# Substitutions in a minibinder against the ChsH2 C-terminal OB-fold domain

The surface examined here was a set of β-strands and adjoining loops on the ChsH2 C-terminal OB-fold domain-containing protein from Actinomycetes. It presented aliphatic and aromatic side chains interspersed with polar and charged ones.

Target: MSEQKVSRLGPWVERPFPPLLPEIVPFWEGLRRHEFRLVKCRRCGACYYPYTVCVRHADIPDFDEMEWAPTSGRGTVFAHLTVHKVVDPAFQPDLPYVLALIELDEGPLFATRIVDCDPQDVRIGRRAAVKYHDVPGQDRTLPFFVLQD

Starting 71-residue minibinder: GEAYRKRLAAIMLRPENYDFVDDDDNIVIKKVDGKNIVYVYIDGDEDFDFDEDEIDEDADYYVYYADLQAR

Here is the predicted structure of the unmutated complex.
């Protein structure tokens, strides 16, 4: 039975969303369209998250050289930790849950939750891909990740 | 080291991960039986001075059990 001992979302309980910073609004707009957008240098193609100028040739910062671009939404587990206790009642039904840093195929580290797995299956080096979670009753989408084979 | 592990924990515990932590100074990592256990204190006591040898289980703390793994 695939649901036993599975890191999964419990019933959705209202909880704080991450702060909406103006410079990353296009990232959140992309998520609502099920696109995983990164800021990409027009000159060399290097991708960054959440928002910066290109560090490869930006002797003078120039944000006009950066554009938001759709990307793969795939990567490799760089770091992880399993949360067993929280104070906020909104998150208690989700326990235990896995937080991870994903090294995206395009380069940036991306911090998120890994869902729909046994926490014991999360290992450094595992492949993972974005799972877009459309929040019920809200115009918001969260970028959780799932393990891939 | 310890500073590297605290930074990774702080990044993973940031609001983007939907389990909010406001203050890096509230993260303590102890190694227990070969595991890195992450403790997070709730910032609501203006007079609270952290002393990791005096952790009080009756205080208003988040307690995370984690086997922090990183490259």
């Amino acid at each position: 039975m695939s649901e036993q001992k599975v890191s999964r979302l419990g019933p959705w309980v209202e909880r704080p969303f991450p702060p909406l910073l103006p410079e990353i609004v296009p990232f959140w707009e992309g998520l609502r369209r099920h696109e995983f957008r990164l800021v990409k240098c027009r000159r060399c193609g290097a991708c960054y998250y959440p928002y910066t100028v290109c560090v490869r040739h930006a002797d003078i910062p120039d944000f006009d050289e950066m554009e938001w671009a759709p990307t793969s939404g795939r990567g490799t587990v760089f770091a992880h930790l399993t949360v067993h206790k929280v104070v906020d009642p909104a998150f208690q039904p989700d326990l235990p849950y896995v937080l991870a840093l994903i090294e995206l195929d395009e380069g940036p580290l991306f911090a998120t939750r890994i869902v729909d797995c046994d926490p014991q299956d999360v290992r450094i080096g595992r492949r993972a891909a974005v799972k877009y979670h459309d929040v019920p009753g809200q115009d918001r989408t969260l970028p959780f990740f799932v393990l891939q084979d | 080291g310890e500073a590297y592990r605290k930074r990774l924990a702080a990044i993973m515990l940031r609001p983007e991960n939907y389990d909010f932590v406001d203050d890096d100074d509230n993260i303590v990592i102890k190694k227990v039986d070969g595991k890195n256990i992450v403790y997070v204190y709730i910032d609501g006591d203006e007079d609270f001075d952290f002393d990791e040898d005096e952790i009080d289980e009756d205080a208003d703390y988040y307690v995370y059990y984690a086997d922090l793994q990183a490259r």

All structures and effects were computed from predicted interfaces, and none was measured. Each mutant was made from, and compared with, the current lead, initially the starting design.

## Binder helix 1 and strand 3

The starting design had no reliable pose on the target, so its contacts could not be assigned. The first mutant changed leucine 13 to phenylalanine in helix 1, and binding was expected to stay level. The pose remained uncertain, and the substitution was not kept.

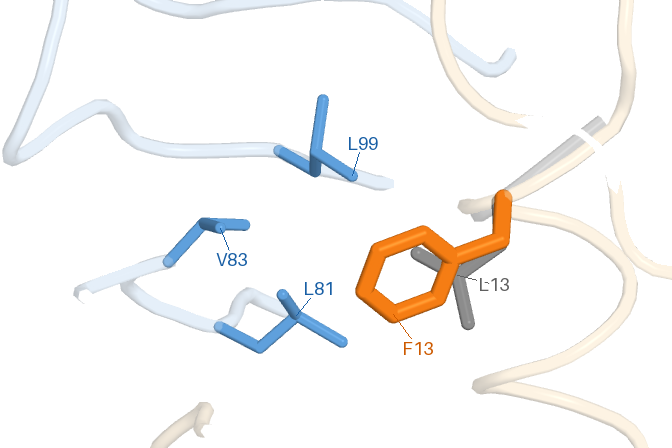
Leucine 13 to phenylalanine near target Leu81, Val83 and Leu99, with the old side chain gray, the new one orange and target residues blue. Here and below, any dashes link polar atoms that lie close in one sampled model; the text follows the consensus of the predictions, so the two can differ.

Changing tyrosine 64 to alanine removed an aromatic ring from strand 3. According to the structural model, this decreased binding. With neither design confidently placed, contacts offered no explanation.

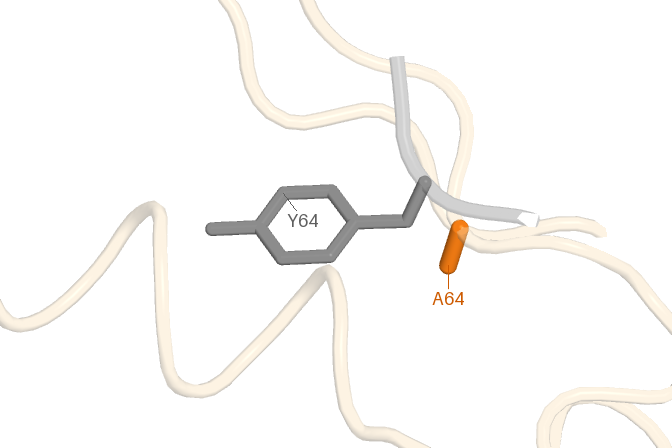
Tyrosine 64 to alanine, with the old binder laid onto the new pose and no target residue close enough to draw.

Next door, tyrosine 65 to phenylalanine removed only a hydroxyl group. Per the model, this probably lowered affinity. The pose was again unresolved, leaving the cause unknown.

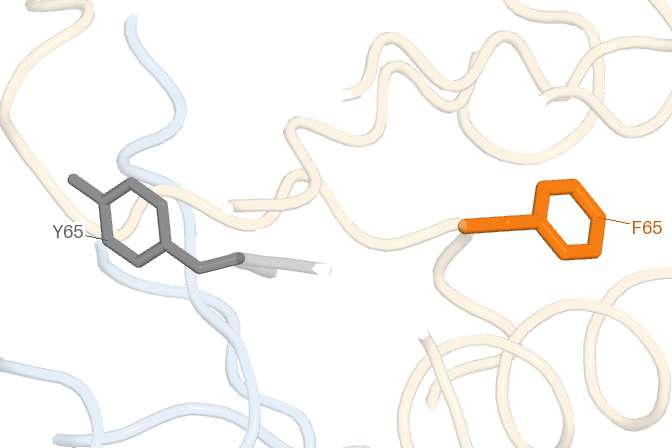
Tyrosine 65 to phenylalanine, with the old binder laid onto the new pose and no target residue within drawing range.

In helix 1, proline 15 to alanine replaced another residue without assignable contacts. The substitution appeared to boost predicted binding, and this mutant became the current lead. It adopted a defined pose, with Ala15 against target Ala111. Proline lacks the amide hydrogen needed for helical hydrogen bonding, so alanine may have regularized the helix as well as fitting a small nonpolar spot.

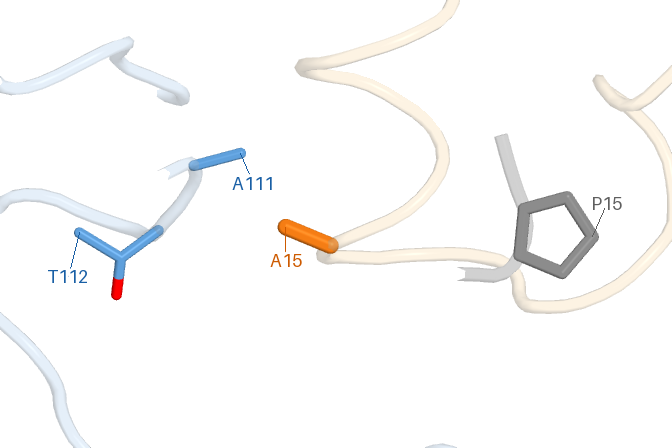
Proline 15 to alanine by target Ala111 and Thr112, with the old binder laid onto the new pose.

Alanine 66 to leucine enlarged a strand 3 residue that had no persistent contact with the target. The modelled interaction was weakened. No dependable pose remained, possibly because the larger side chain crowded the strand's surroundings.

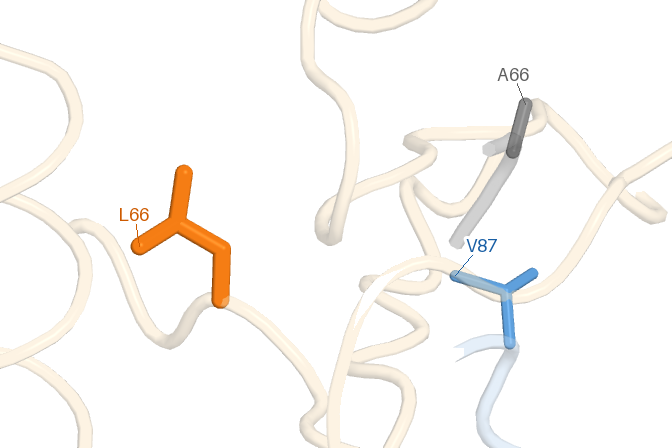
Alanine 66 to leucine near target Val87, with the mutant laid onto the earlier pose.

Tyrosine 64 to lysine replaced a ring that now lay against target Lys85. Binding was expected to fall sharply relative to the current lead. The pose became uncertain, and a positive charge beside the target's lysine may have compounded the loss of the ring.

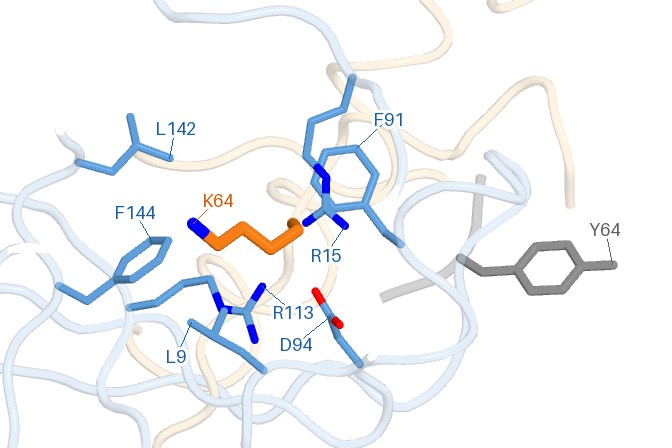
Tyrosine 64 to lysine, laid onto the earlier pose, with target residues including Arg15, Phe91, Asp94 and Arg113.

## Binder loops and the helix face

Tyrosine 18 to aspartate altered the loop after helix 1, where the ring rested on target Pro18 and Pro19. According to the structural model, binding decreased greatly. The binder could no longer be placed reliably, suggesting that a carboxylate was ill suited to these nonpolar surroundings.

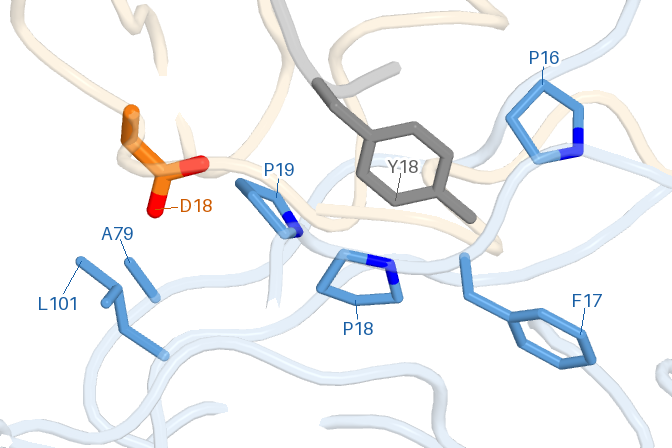
Tyrosine 18 to aspartate, laid onto the earlier pose, with target residues including Pro16, Phe17, Pro18 and Pro19.

Glutamate 54 to glutamine neutralized a loop residue that did not consistently reach the target. Per the model, this probably did not alter affinity. Gln54 also stayed clear of the interface, and a new contact elsewhere, between binder Gln69 and target Ile124, brought no evident gain. Glu54 was retained.

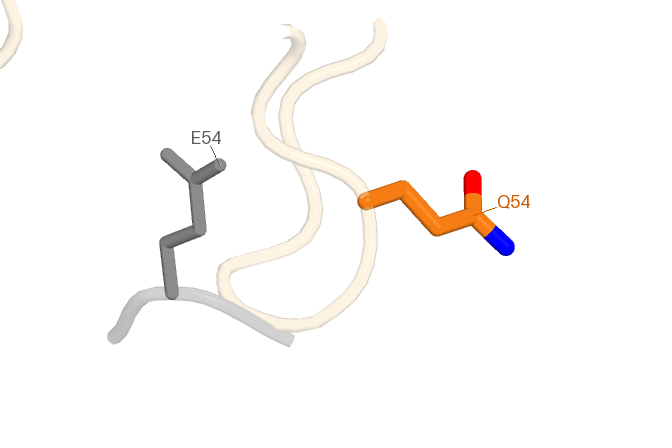
Glutamate 54 to glutamine, with the old binder laid onto the new pose and no target residue near enough to show.

Methionine 12 to alanine shortened a helix residue that spanned target Ala79, His80, Leu81, Leu99, Ala100 and Leu101. This appeared to compromise predicted binding. The defined pose was lost, presumably because a methyl group could not cover the largely hydrophobic patch that methionine had filled.

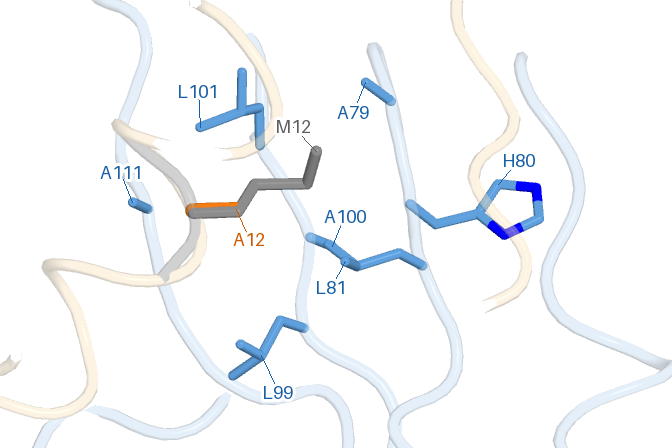
Methionine 12 to alanine among target residues including Ala79, Leu81, Leu99 and Leu101.

One helical turn along, glutamate 16 to lysine reversed the charge of a residue lying against target Phe91, Tyr97 and Leu99. The computed interaction was severely weakened. No credible pose survived, and repulsion from nearby target Arg113 was a plausible cause.

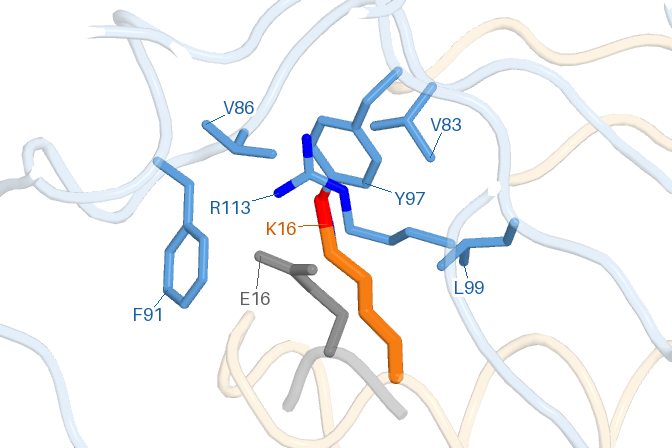
Glutamate 16 to lysine, with target residues including Phe91, Tyr97, Leu99 and Arg113.

Leucine 13 to isoleucine reshaped a side chain that contacted target Leu99. Binding was expected to remain about the same. Ile13 only grazed target Leu81 and Leu99, so the site seemed to tolerate either aliphatic shape. Leucine stayed in the current lead.

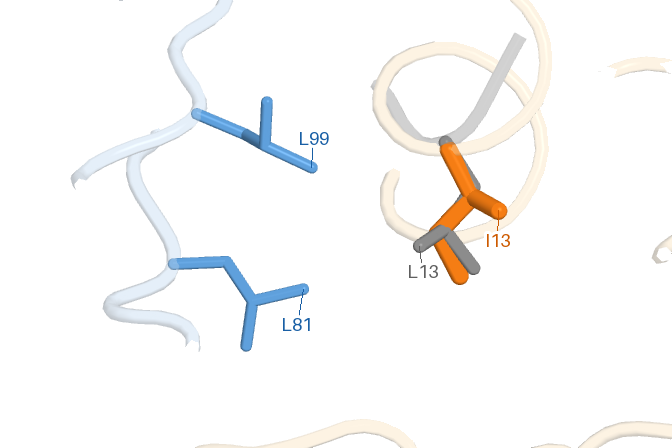
Leucine 13 to isoleucine beside target Leu81 and Leu99.

Tyrosine 18 to serine put a small polar residue in place of the ring on target Pro18 and Pro19. In the structural model, this decreased binding. The pose was unresolved, as with aspartate, which suggested that short polar side chains fitted poorly here even without a charge.

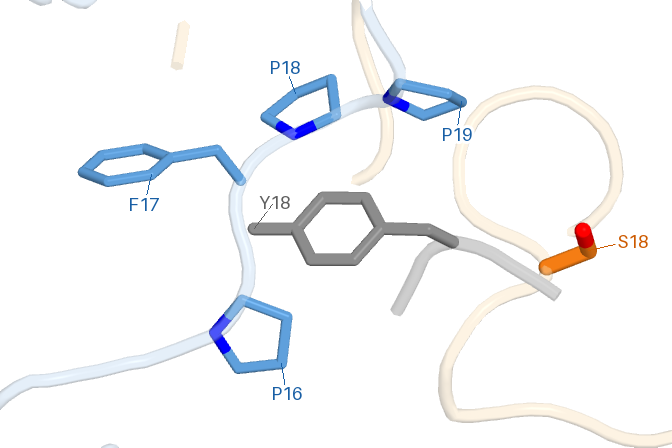
Tyrosine 18 to serine, laid onto the earlier pose, with target Pro16, Phe17, Pro18 and Pro19.

Tyrosine 18 to valine exchanged the same ring for a small hydrophobic group. Per the model, affinity was probably unchanged. Val18 made no lasting contact with the target, so packing on the prolines was evidently dispensable. Nonpolar character may instead have supported the binder's own loop, although the contacts could not establish this. Tyrosine was kept.

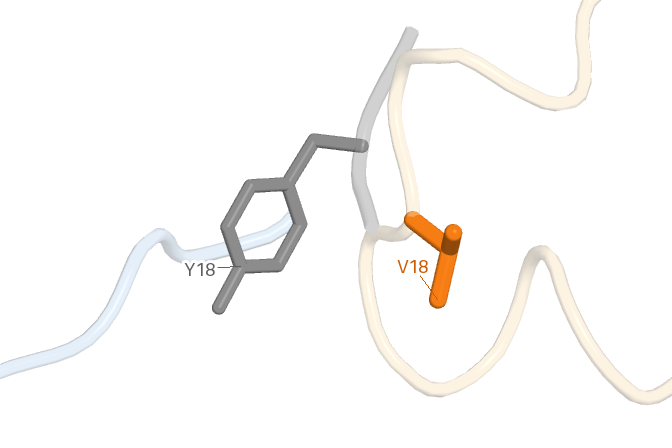
Tyrosine 18 to valine, with the old binder laid onto the new pose and no target residue close enough to appear.

## Binder strand 3 and the target's strand edge

Glutamine 69 to glutamate added a charge near the end of strand 3, where glutamine had no stable contact with the target. This appeared to improve predicted binding, and the mutant became the current lead. Glu69 formed a backbone-to-backbone hydrogen bond with target His80 and packed against His80 and Ile124. Since either residue could supply that backbone bond, the carboxylate may have helped indirectly by settling the strand beside the histidine.

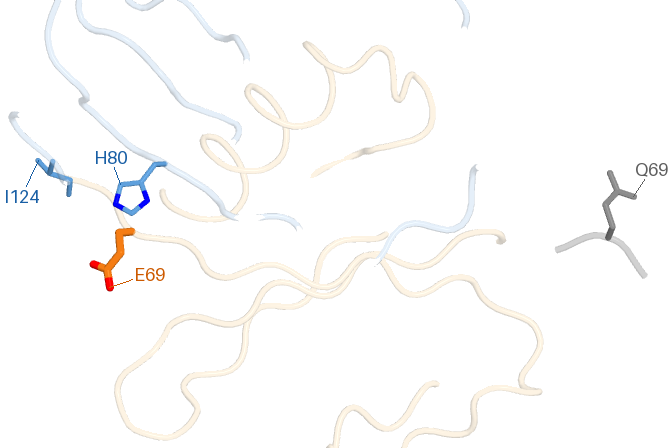
Glutamine 69 to glutamate by target His80 and Ile124, with the old binder laid onto the new pose.

The next mutant combined asparagine 17 to glycine and tyrosine 62 to valine, both in loops, with tyrosine 64 to alanine and aspartate 67 to glutamate in strand 3. In the current lead, Asn17 lay against target Pro16 and hydrogen-bonded to its backbone. Tyr62 rested on target Val87, Tyr64 on Val83 and Val86, and Asp67 only brushed His80, Leu81, Thr82 and His84. The modelled interaction was strengthened, and all four substitutions were carried forward.

Gly17 gave up steady contact, and Val62 lightly touched target Val86 and Val87. Ala64 packed against target Lys85 and made a backbone-to-backbone hydrogen bond with it. Glu67 paired likewise with target Thr82, and both packed against and hydrogen-bonded to His84. Elsewhere, binder Leu13 gained packing on target Leu81, and binder Glu69 gained a hydrogen bond to target His80. Closer strand pairing may have explained the improvement, but no single substitution could be credited, particularly as Ala64 alone had been unfavorable in the starting design.

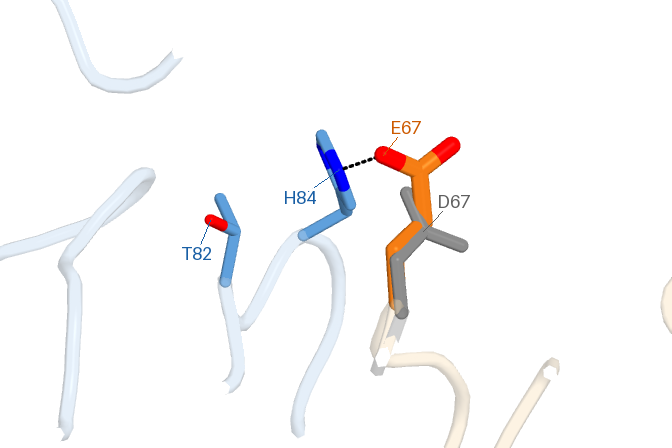
Aspartate 67 to glutamate, one of the combined substitutions, with target Thr82 and His84.

## Helix 1 at the target's leucine patch

Leucine 13 to phenylalanine was tested again, with the leucine now seated on target Leu81 and Leu99. Binding was expected to increase relative to the current lead, and the substitution was kept. Phe13 contacted the same leucines, probably covering them more fully now that the helix had a defined position. The gain came despite the loss of binder Glu16 packing on target Phe91 and of hydrogen bonds from binder Tyr18 to target Tyr97 and from binder Glu69 to the side chain of target His80.

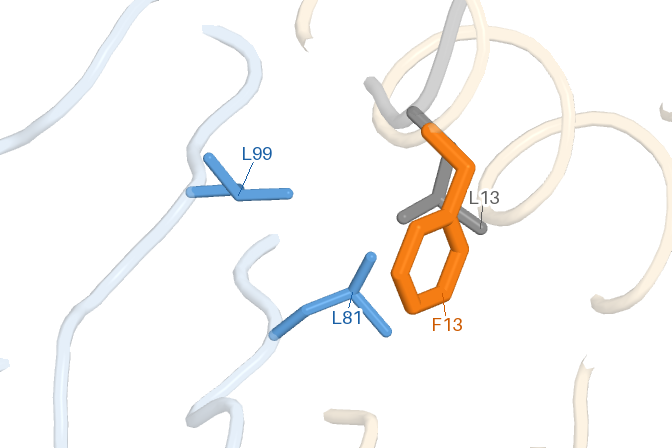
Leucine 13 to phenylalanine against target Leu81 and Leu99.

## The assembled interface

This last mutant was the best overall, with a confidently modelled interface and far better predicted binding than the starting design. It carried Phe13, Ala15, Gly17, Val62, Ala64, Glu67 and Glu69.

Final design: GEAYRKRLAAIMFRAEGYDFVDDDDNIVIKKVDGKNIVYVYIDGDEDFDFDEDEIDEDADYVVAYAELEAR

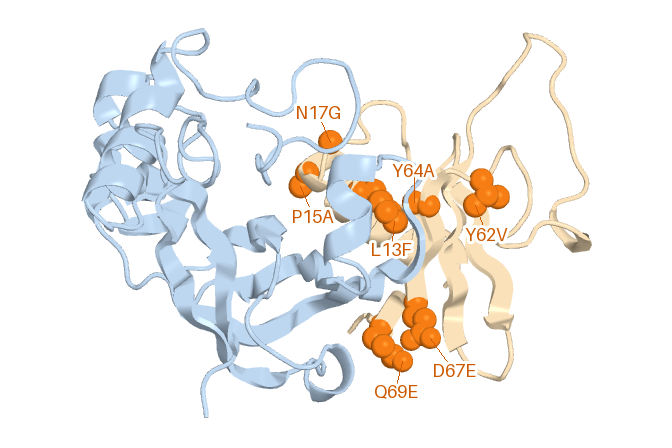
The final complex, with the target pale blue, the binder pale orange and side chains differing from the start as orange spheres.

The predictions favored a binder with two complementary elements. One was a helix laying large hydrophobic side chains, Leu8, Met12 and Phe13, across target Phe78, Leu81, Leu99 and Leu101. This helix fared better with alanine than proline at position 15, and with an acid at position 16, where glutamate finally formed a salt bridge with target Arg113 and a hydrogen bond with Tyr97.

The other was a strand pairing with the target backbone. Binder Val63, Tyr65, Glu67, Glu69 and Arg71 bonded along target Val87, Lys85, His84, Thr82, His80 and Phe78. Glutamates suited the positions near the histidines, binder Ala66 and Leu68 covered target Leu81, and binder Arg71 formed a salt bridge with target Glu103.

In the backgrounds tested, the predictions disfavored lysine at binder positions 16 and 64, truncation of Met12, leucine at 66, short polar residues at 18 and, less interpretably, phenylalanine at 65. They also favored retesting substitutions once a pose was established, since Phe13 was neutral in the starting design but beneficial later.